Client: A tyrosine on a helix of bacterial prephenate dehydrogenase, with a lysine and an arginine close by, marks the site my antibody Fv faces.

The target is: MDTLLQQLDENLKELYRKALDADAILEQLQQQGQAKYQAVFAKDAGFKVESNRFMPYLAETAEQIAAMRHSQQFNTATLQRVVQQLQLLHKTLAELRIAVKA

The starting design is: VH: EVQLVQSGAEVKKPGSSVKVSCKASGGYSGSFYASWVRQAPGQGLEWMGVISSSSGDTNYAQKFQGRVTITADESTSTAYMELSSLRSEDTAVYYCARLMKFGYDFIIEYWGQGTLVTVSS VL: NFMLTQPHSVSESPGKTVTISCTRSSGSIRSNDVQWYQQRPGSAPTTVIYENKYRPSGVPDRFSGSIDSSSNSASLTISGLKTEDEADYYCQSSGTSEYIIVFGGGTKLTVL

A model of the two together, with the target as the first chain:
């Protein structure tokens, strides 16, 4: 349990760095009129929040991990959802970085 | 763009209490961590305490234990700090902060603008 | 808990390099990430370094952070000093148990 939670926290820190940079880029593009205001993820992507920035989605995933650590309450479905959220965040942030460099 | 907007300056008498609010605007709704940090004139930053909005769990610096109460309201994205039994040395600017938590590590994402509380007779 | 000790003040000339130390009194500096905040007079603090060494977007690359296990300290280094860098600087870390935040005493940087 502690090793798993530690790995999840390190993954979150990596995502935090990437999301912080990505959200700054999104803010700049929207201020310049080069991007539409739209949610980063579809409603069926497994997140409760809806935002045109990455950080709110990351915060949702982070809170689920913190809640598991604090309460010692977990189930397989919740862990699977958290892992899926992390994977989707990594994938989408990587896609944004490639699109911005092009 | 998230902004933390704090309630206005207050002038208080010794022995009274003050309650300062801190509302996030432009952010998403949901769970958050908030902390309060004060700064007396010409002095450094002094941590007061932290709250998890989701669990309601708090921890207060020993100096303020018994006098400070931090609360949170997720529905309004607002945190509150109440400091009781005020003394003249409690005159300070009170900052709220929103935090991310990774394991035991906190990173401050946003700071409020500060609220001056003046305690004088 | 532990304390984070910073020098009270440092000064250096424009164009030069300054290093501000942040020494942890007990436990390893490596156990918890260190953040650095800049506070200009009359303003709230802003982050210049997070997770020991990373800069938020908009912070000039002349700001850098590091940690050193042998001295049990973190450092903020500002190269190519500009007069606008004159401010108070605070390090911050977290405790080894839940819900603990630790600030250094702050350092006044004067650019002469």
């Amino acid at each position: 349990m502690d090793t798993l939670l530690q790995q999840l926290d390190e993954n979150l820190k990596e995502l935090y760095r990437k999301a912080l940079d990505a959200d700054a880029i999104l803010e700049q593009l929207q201020q310049q009129g080069q991007a539409k205001y739209q949610a980063v993820f579809a409603k069926d992507a497994g997140f409760k929040v809806e935002s045109n920035r990455f950080m709110p989605y990351l915060a949702e995933t982070a809170e689920q991990i913190a809640a598991m650590r604090h309460s010692q309450q977990f189930n397989t479905a919740t862990l699977q959802r958290v892992v899926q959220q992390l994977q989707l965040l990594h994938k989408t942030l990587a896609e944004l970085r490639i699109a911005v460099k092009a | 763009e998230v902004q933390l907007v704090q309630s206005g300056a207050e002038v208080k008498k010794p022995g009274s209490s003050v309650k300062v609010s801190c509302k996030a605007s432009g952010g998403y709704s949901g769970s958050f961590y908030a902390s309060w940090v004060r700064q007396a004139p010409g002095q450094g930053l002094e941590w007061m305490g932290v709250i998890s909005s989701s669990s309601g769990d708090t921890n207060y610096a020993q100096k303020f234990q018994g006098r400070v109460t931090i609360t949170a309201d997720e529905s309004t994205s607002t945190a509150y700090m109440e400091l009781s039994s005020l003394r003249s040395e409690d005159t300070a600017v009170y900052y709220c902060a929103r935090l991310m938590k990774f394991g035991y590590d906190f990173i401050i994402e946003y700071w409020g603008q500060g609220t001056l509380v003046t305690v004088s007779s | 808990n532990f304390m984070l000790t910073q020098p009270h003040s440092v000064s250096e000339s424009p164009g030069k390099t300054v290093t501000i130390s942040c020494t942890r009194s007990s436990g390893s500096i490596r156990s918890n990430d260190v953040q650095w905040y800049q506070q200009r007079p009359g303003s709230a603090p802003t982050t210049v370094i997070y997770e020991n060494k990373y800069r938020p977007s908009g912070v000039p690359d002349r700001f850098s952070g590091s940690i050193d296990s042998s001295s049990n300290s973190a450092s903020l280094t500002i190269s190519g000093l500009k007069t606008e860098d004159e401010a108070d600087y605070y390090c911050q870390s977290s405790g080894t148990s839940e819900y603990i935040i630790v600030f250094g005493g702050g350092t006044k940087l004067t650019v002469l």

Consultant: Structures and binding changes alike are computed here, with no measurement to confirm them. Numbering is sequential along each chain. Antibody residues are marked heavy or light; the rest are the target's. Each round is compared with the template, the best design so far.

Client: Is arginine in place of light Tyr50, with phenylalanine in place of light Tyr54, neutral for binding?

Consultant: No, it's predicted to be very detrimental. Light Tyr50 lies against Tyr16, Arg17 and Leu20; its replacement puts positive charge beside Arg17, probably repelling it. Light Phe54 still meets Arg17.

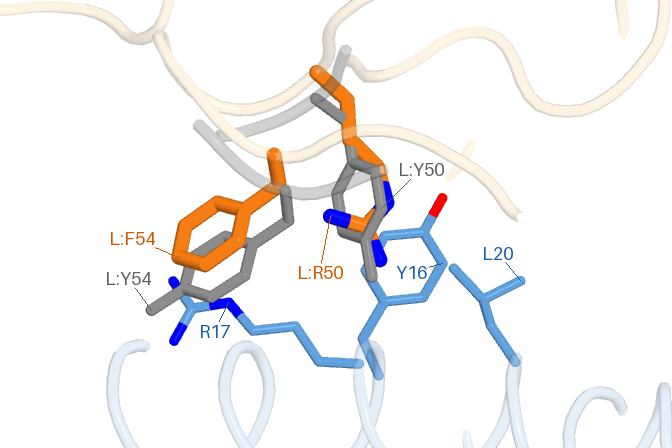
Light Arg50 and Phe54 near Tyr16, Arg17 and Leu20, with old side chains gray, new ones orange and target residues blue. Dashes in these pictures mark polar contacts in a single prediction; the text counts only contacts that most of the models share.

Client: Is binding worse with phenylalanine, arginine and leucine in place of heavy Met100, Lys101 and Ile107?

Consultant: No, it's predicted to be better, and this becomes the template. Heavy Phe100 keeps methionine's Tyr16 and Ala59 contacts and adds Met55, Leu58 and Ala62, apparently filling a hydrophobic patch. Heavy Arg101 reaches Ala66 and heavy Leu107 stays on Tyr16, so no single mutation gets the credit.

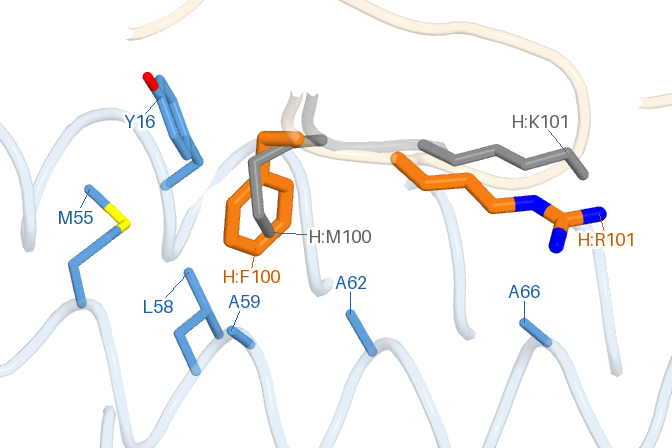
Heavy Phe100 and Arg101 with Tyr16, Met55, Leu58 and Ala66.

Client: How does binding shift with lysine in place of heavy Gly103 and valine in place of light Tyr50?

Consultant: Sharply downward, in the prediction. Lysine presses against Asp9 and Arg69, which glycine only grazes, while the smaller valine loses Arg17 and Leu20. Heavy Asp105's salt bridge to Lys13 also breaks.

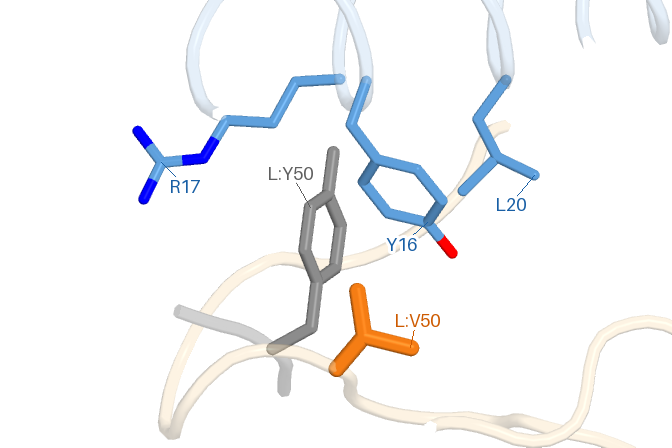
Light Val50 with Tyr16, Arg17 and Leu20.

Client: Good or bad: glutamine in place of heavy Glu109 and glycine in place of light Arg30?

Consultant: Good, as modelled, and both join the template. Glutamine keeps glutamate's packing against Tyr16 and adds a hydrogen bond. That may explain the gain, since light position 30 makes no lasting contact either way.

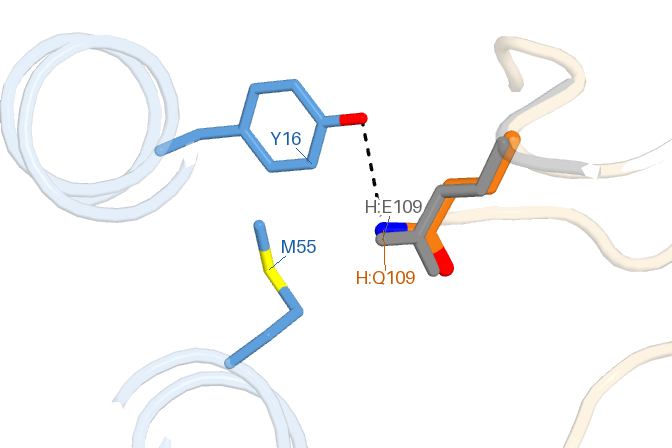
Heavy Gln109 with Tyr16 and Met55.

Client: Is it neutral to restore methionine and lysine in place of heavy Phe100 and Arg101?

Consultant: No, predicted binding suffers. Methionine reaches only Tyr16 and Ala59, leaving much of the hydrophobic patch, and lysine lets go of Ala66.

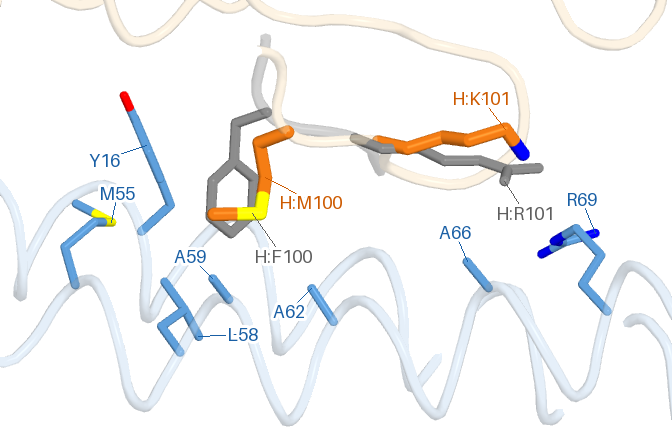
Heavy Met100 and Lys101 with Tyr16, Ala59 and Ala66.

Client: Is binding worse with glutamate in place of heavy Gly103 and glutamine in place of light Asp33?

Consultant: Yes, it's computed to be far worse. Glutamate pairs with Arg69 but sits near the negative Asp9. Lys13 loses its salt bridges to both light Asp33 and heavy Asp105, probably a substantial cost.

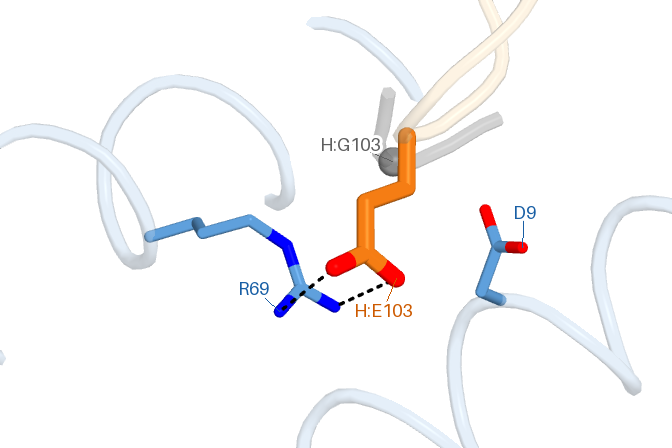
Heavy Glu103 with Asp9 and Arg69.

Client: How does binding shift with methionine and glutamine in place of heavy Phe100 and Leu107?

Consultant: It's predicted to drop steeply. Methionine gives up Leu12, Met55 and Ala62. Glutamine still touches Tyr16, but a polar amide may suit that ring less than leucine does.

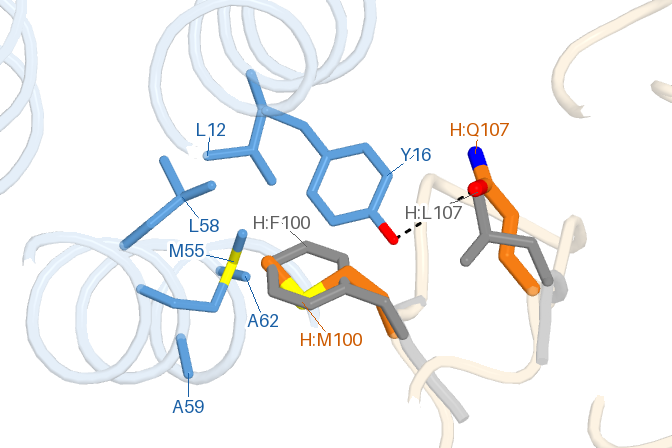
Heavy Met100 and Gln107 with Leu12, Tyr16, Met55 and Ala62.

Client: Good or bad: phenylalanine in place of heavy Tyr28, with asparagine and arginine in place of light Tyr54 and Glu98?

Consultant: Very bad, by prediction. Heavy Phe28 leaves Pro56, and although light Asn54 stays on Arg17, the salt bridges from light Glu51 to Arg17 and heavy Asp105 to Lys13 vanish. Light Arg98's new hydrogen bond to His70 apparently cannot compensate.

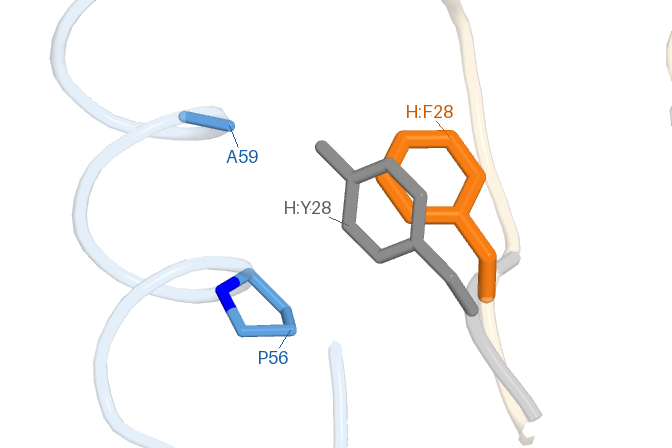
Heavy Phe28 with Pro56 and Ala59.

Client: Are leucine and methionine in place of heavy Ser54 and Phe102, plus glutamine in place of light Glu98, neutral?

Consultant: No, they're expected to be very harmful together. Leucine cannot make serine's hydrogen bond to Glu63, and methionine keeps Leu12 and Lys13 but loses Tyr16. Light Gln98 gives up only a faint touch on His70.

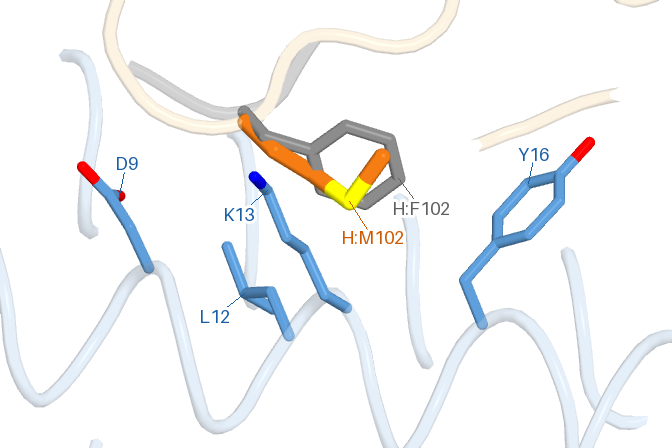
Heavy Met102 with Leu12, Lys13 and Tyr16.

Client: Is binding worse with leucine and histidine in place of heavy Phe102 and Gly103?

Consultant: Yes, much worse in the model. Leucine also misses Tyr16. Histidine hydrogen-bonds to Asp9, yet neighbouring residues lose their Ala66 and Arg69 contacts and a Lys13 salt bridge, suggesting the loop is displaced.

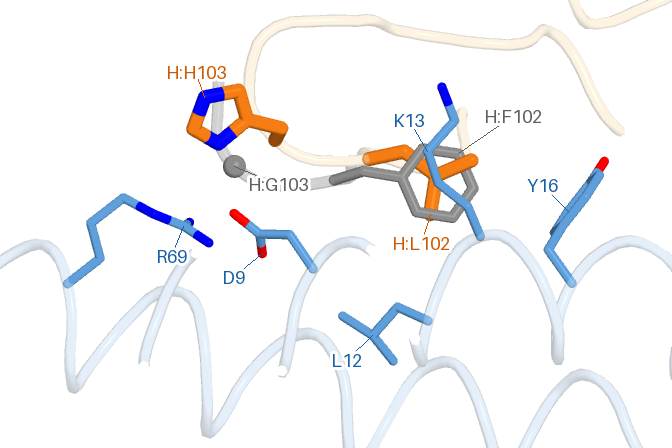
Heavy Leu102 and His103 with Asp9, Lys13 and Tyr16.

Client: How does binding shift with tyrosine and arginine in place of heavy Ser31 and Gly103?

Consultant: Far downward, as computed. Tyrosine gains packing against Glu63, but arginine brings like charge to Arg69, and heavy Arg101 and Tyr104 lose their contacts. This loop may need glycine's small size.

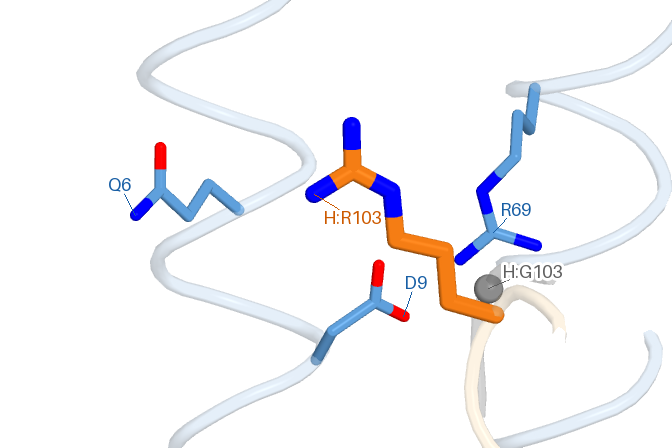
Heavy Arg103 with Gln6, Asp9 and Arg69.

Client: Good or bad: isoleucine and methionine in place of heavy Tyr28 and Phe100?

Consultant: Bad, the prediction says. Isoleucine loses Pro56, and methionine again covers less hydrophobic surface than the ring does.

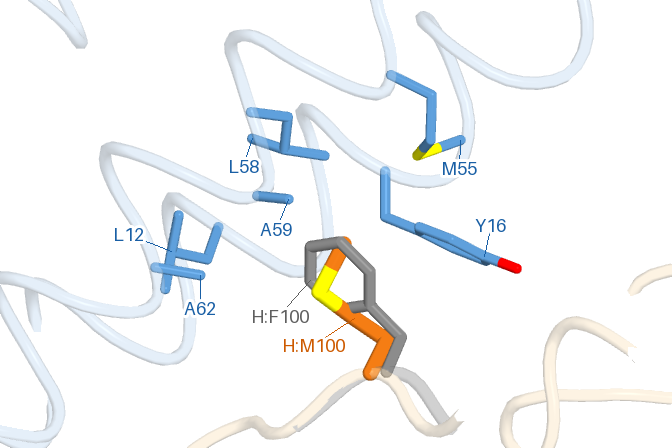
Heavy Met100 with Tyr16, Met55, Leu58 and Ala59.

Client: Are aspartate and leucine in place of light Glu98 and Tyr99 neutral?

Consultant: Yes, predicted binding is about the same, so the template stays. Light Glu98 only brushes His70, and neither light Tyr99 nor the replacements hold the target.

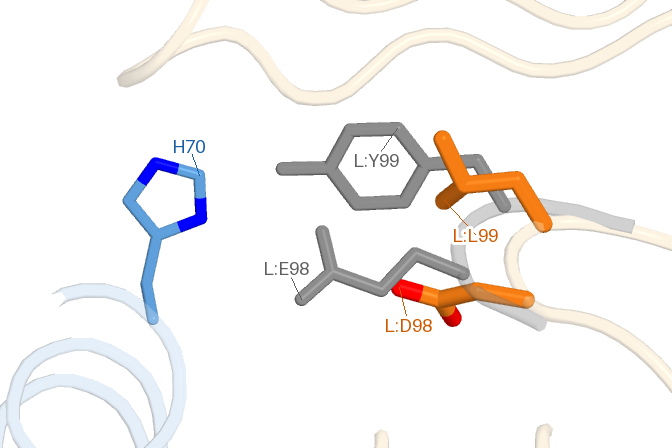
Light Asp98 and Leu99 with His70.

Client: Is binding worse with phenylalanine in place of both heavy Tyr104 and light Tyr50?

Consultant: No, it's modelled as about equal, and the template stands. Light Phe50 keeps Tyr16, Arg17 and Leu20, suggesting the ring matters more than the hydroxyl. Heavy Phe104 eases off Arg69.

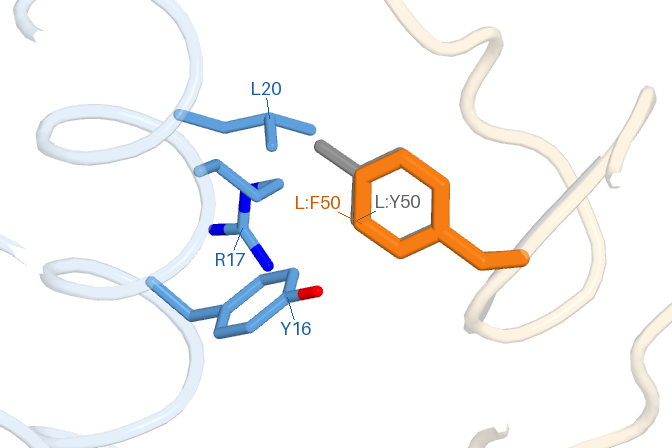
Light Phe50 with Tyr16, Arg17 and Leu20.

Client: How does binding shift with tyrosine and tryptophan in place of heavy Ser31 and Gln109?

Consultant: Predicted binding falls a long way. Tyrosine again rests on Glu63, while tryptophan, perhaps too bulky, meets Met55 and abandons glutamine's packing and hydrogen bond with Tyr16.

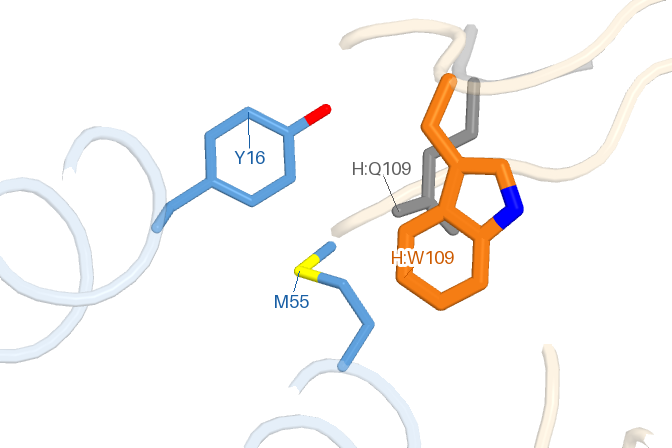
Heavy Trp109 with Tyr16 and Met55.

Client: Good or bad: serine and glutamine in place of heavy Tyr104 and Leu107, with threonine in place of light Ser97?

Consultant: Bad, as computed. Serine loses Arg69, glutamine sets a polar group against Tyr16, and heavy Gln109's hydrogen bond disappears. Light position 97 stays clear of the target.

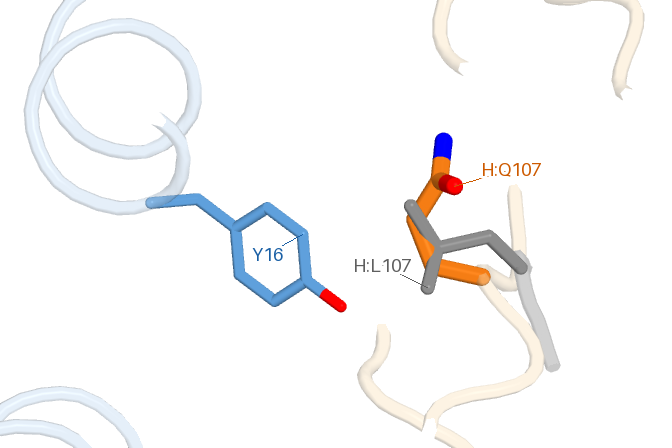
Heavy Gln107 with Tyr16.

Client: Is methionine in place of heavy Gln109, with aspartate in place of light Glu51, neutral?

Consultant: No, it's predicted to be strongly detrimental. Methionine touches Tyr16 and Met55 but lacks the hydrogen bond. The shorter aspartate pairs with Lys13 instead of Arg17, and heavy Asp105 loses its own bridge to Lys13.

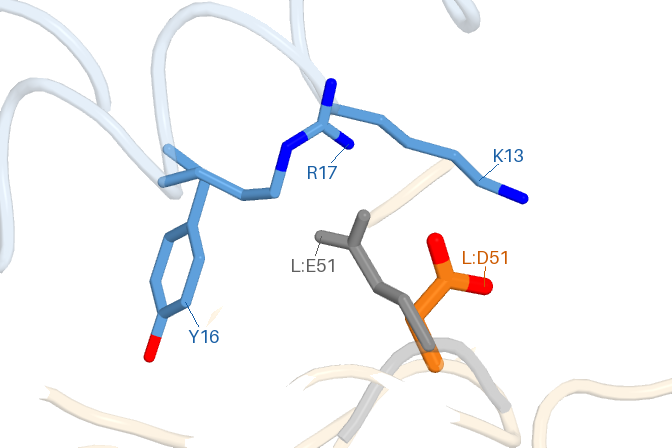
Light Asp51 with Lys13, Tyr16 and Arg17.

Client: Is binding worse with valine in place of heavy Ser31 and leucine in place of light Tyr99?

Consultant: No, it's predicted to be better, and both are kept. Serine only skims Glu63, whereas valine settles against Ala59, plausibly extending the hydrophobic contact. Heavy Ser54 also gains packing against Glu63. Light Leu99 makes no lasting contact, so valine is the likelier cause, though it isn't isolated.

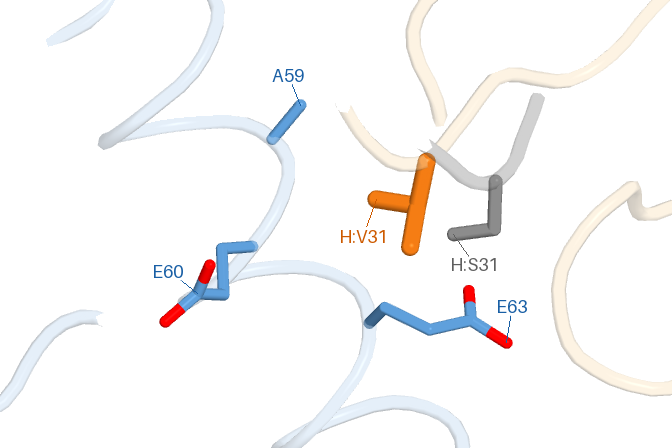
Heavy Val31 with Ala59, Glu60 and Glu63.

Client: Which design is best overall?

Consultant: That one, carrying heavy Val31, Phe100, Arg101, Leu107 and Gln109 with light Gly30 and Leu99. It is predicted to bind far better than the start, with a confidently modelled interface.

Its sequence is: VH: EVQLVQSGAEVKKPGSSVKVSCKASGGYSGVFYASWVRQAPGQGLEWMGVISSSSGDTNYAQKFQGRVTITADESTSTAYMELSSLRSEDTAVYYCARLFRFGYDFLIQYWGQGTLVTVSS VL: NFMLTQPHSVSESPGKTVTISCTRSSGSIGSNDVQWYQQRPGSAPTTVIYENKYRPSGVPDRFSGSIDSSSNSASLTISGLKTEDEADYYCQSSGTSELIIVFGGGTKLTVL

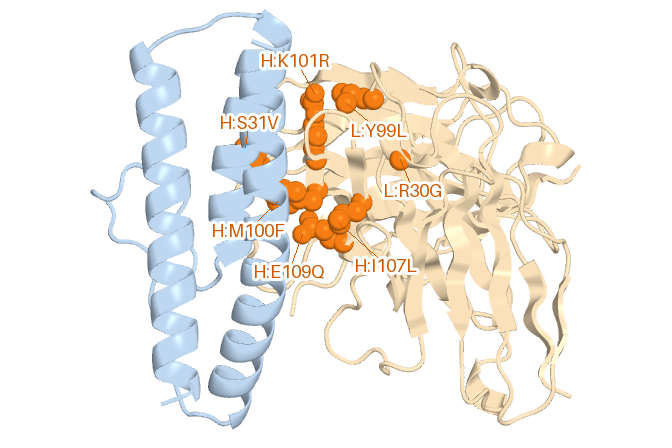
The whole final complex, with the target pale blue, the binder pale orange and side chains that differ from the start as orange spheres.

Client: So what does this target want from a binder?

Consultant: The mutations come in groups, so individual roles are inferred. The predictions favor surrounding Tyr16 with aromatic rings at heavy positions 100 and 102 and light position 50, a nonpolar side chain at heavy 107, and glutamine at heavy 109, although its hydrogen bond is absent from the final model. Heavy Phe100 and Val31 cover the patch around Ala59, and heavy Tyr28 covers Pro56. Around these, heavy Asp105 and light Asp33 pair with Lys13, light Glu51 pairs with Arg17, and heavy Tyr33, Ser52 and Ser54 hydrogen-bond to Glu63.

The predictions disfavor replacing heavy Gly103, giving up those rings, placing positive charge beside Arg17 or Arg69, and disturbing the salt bridges to Lys13 and Arg17.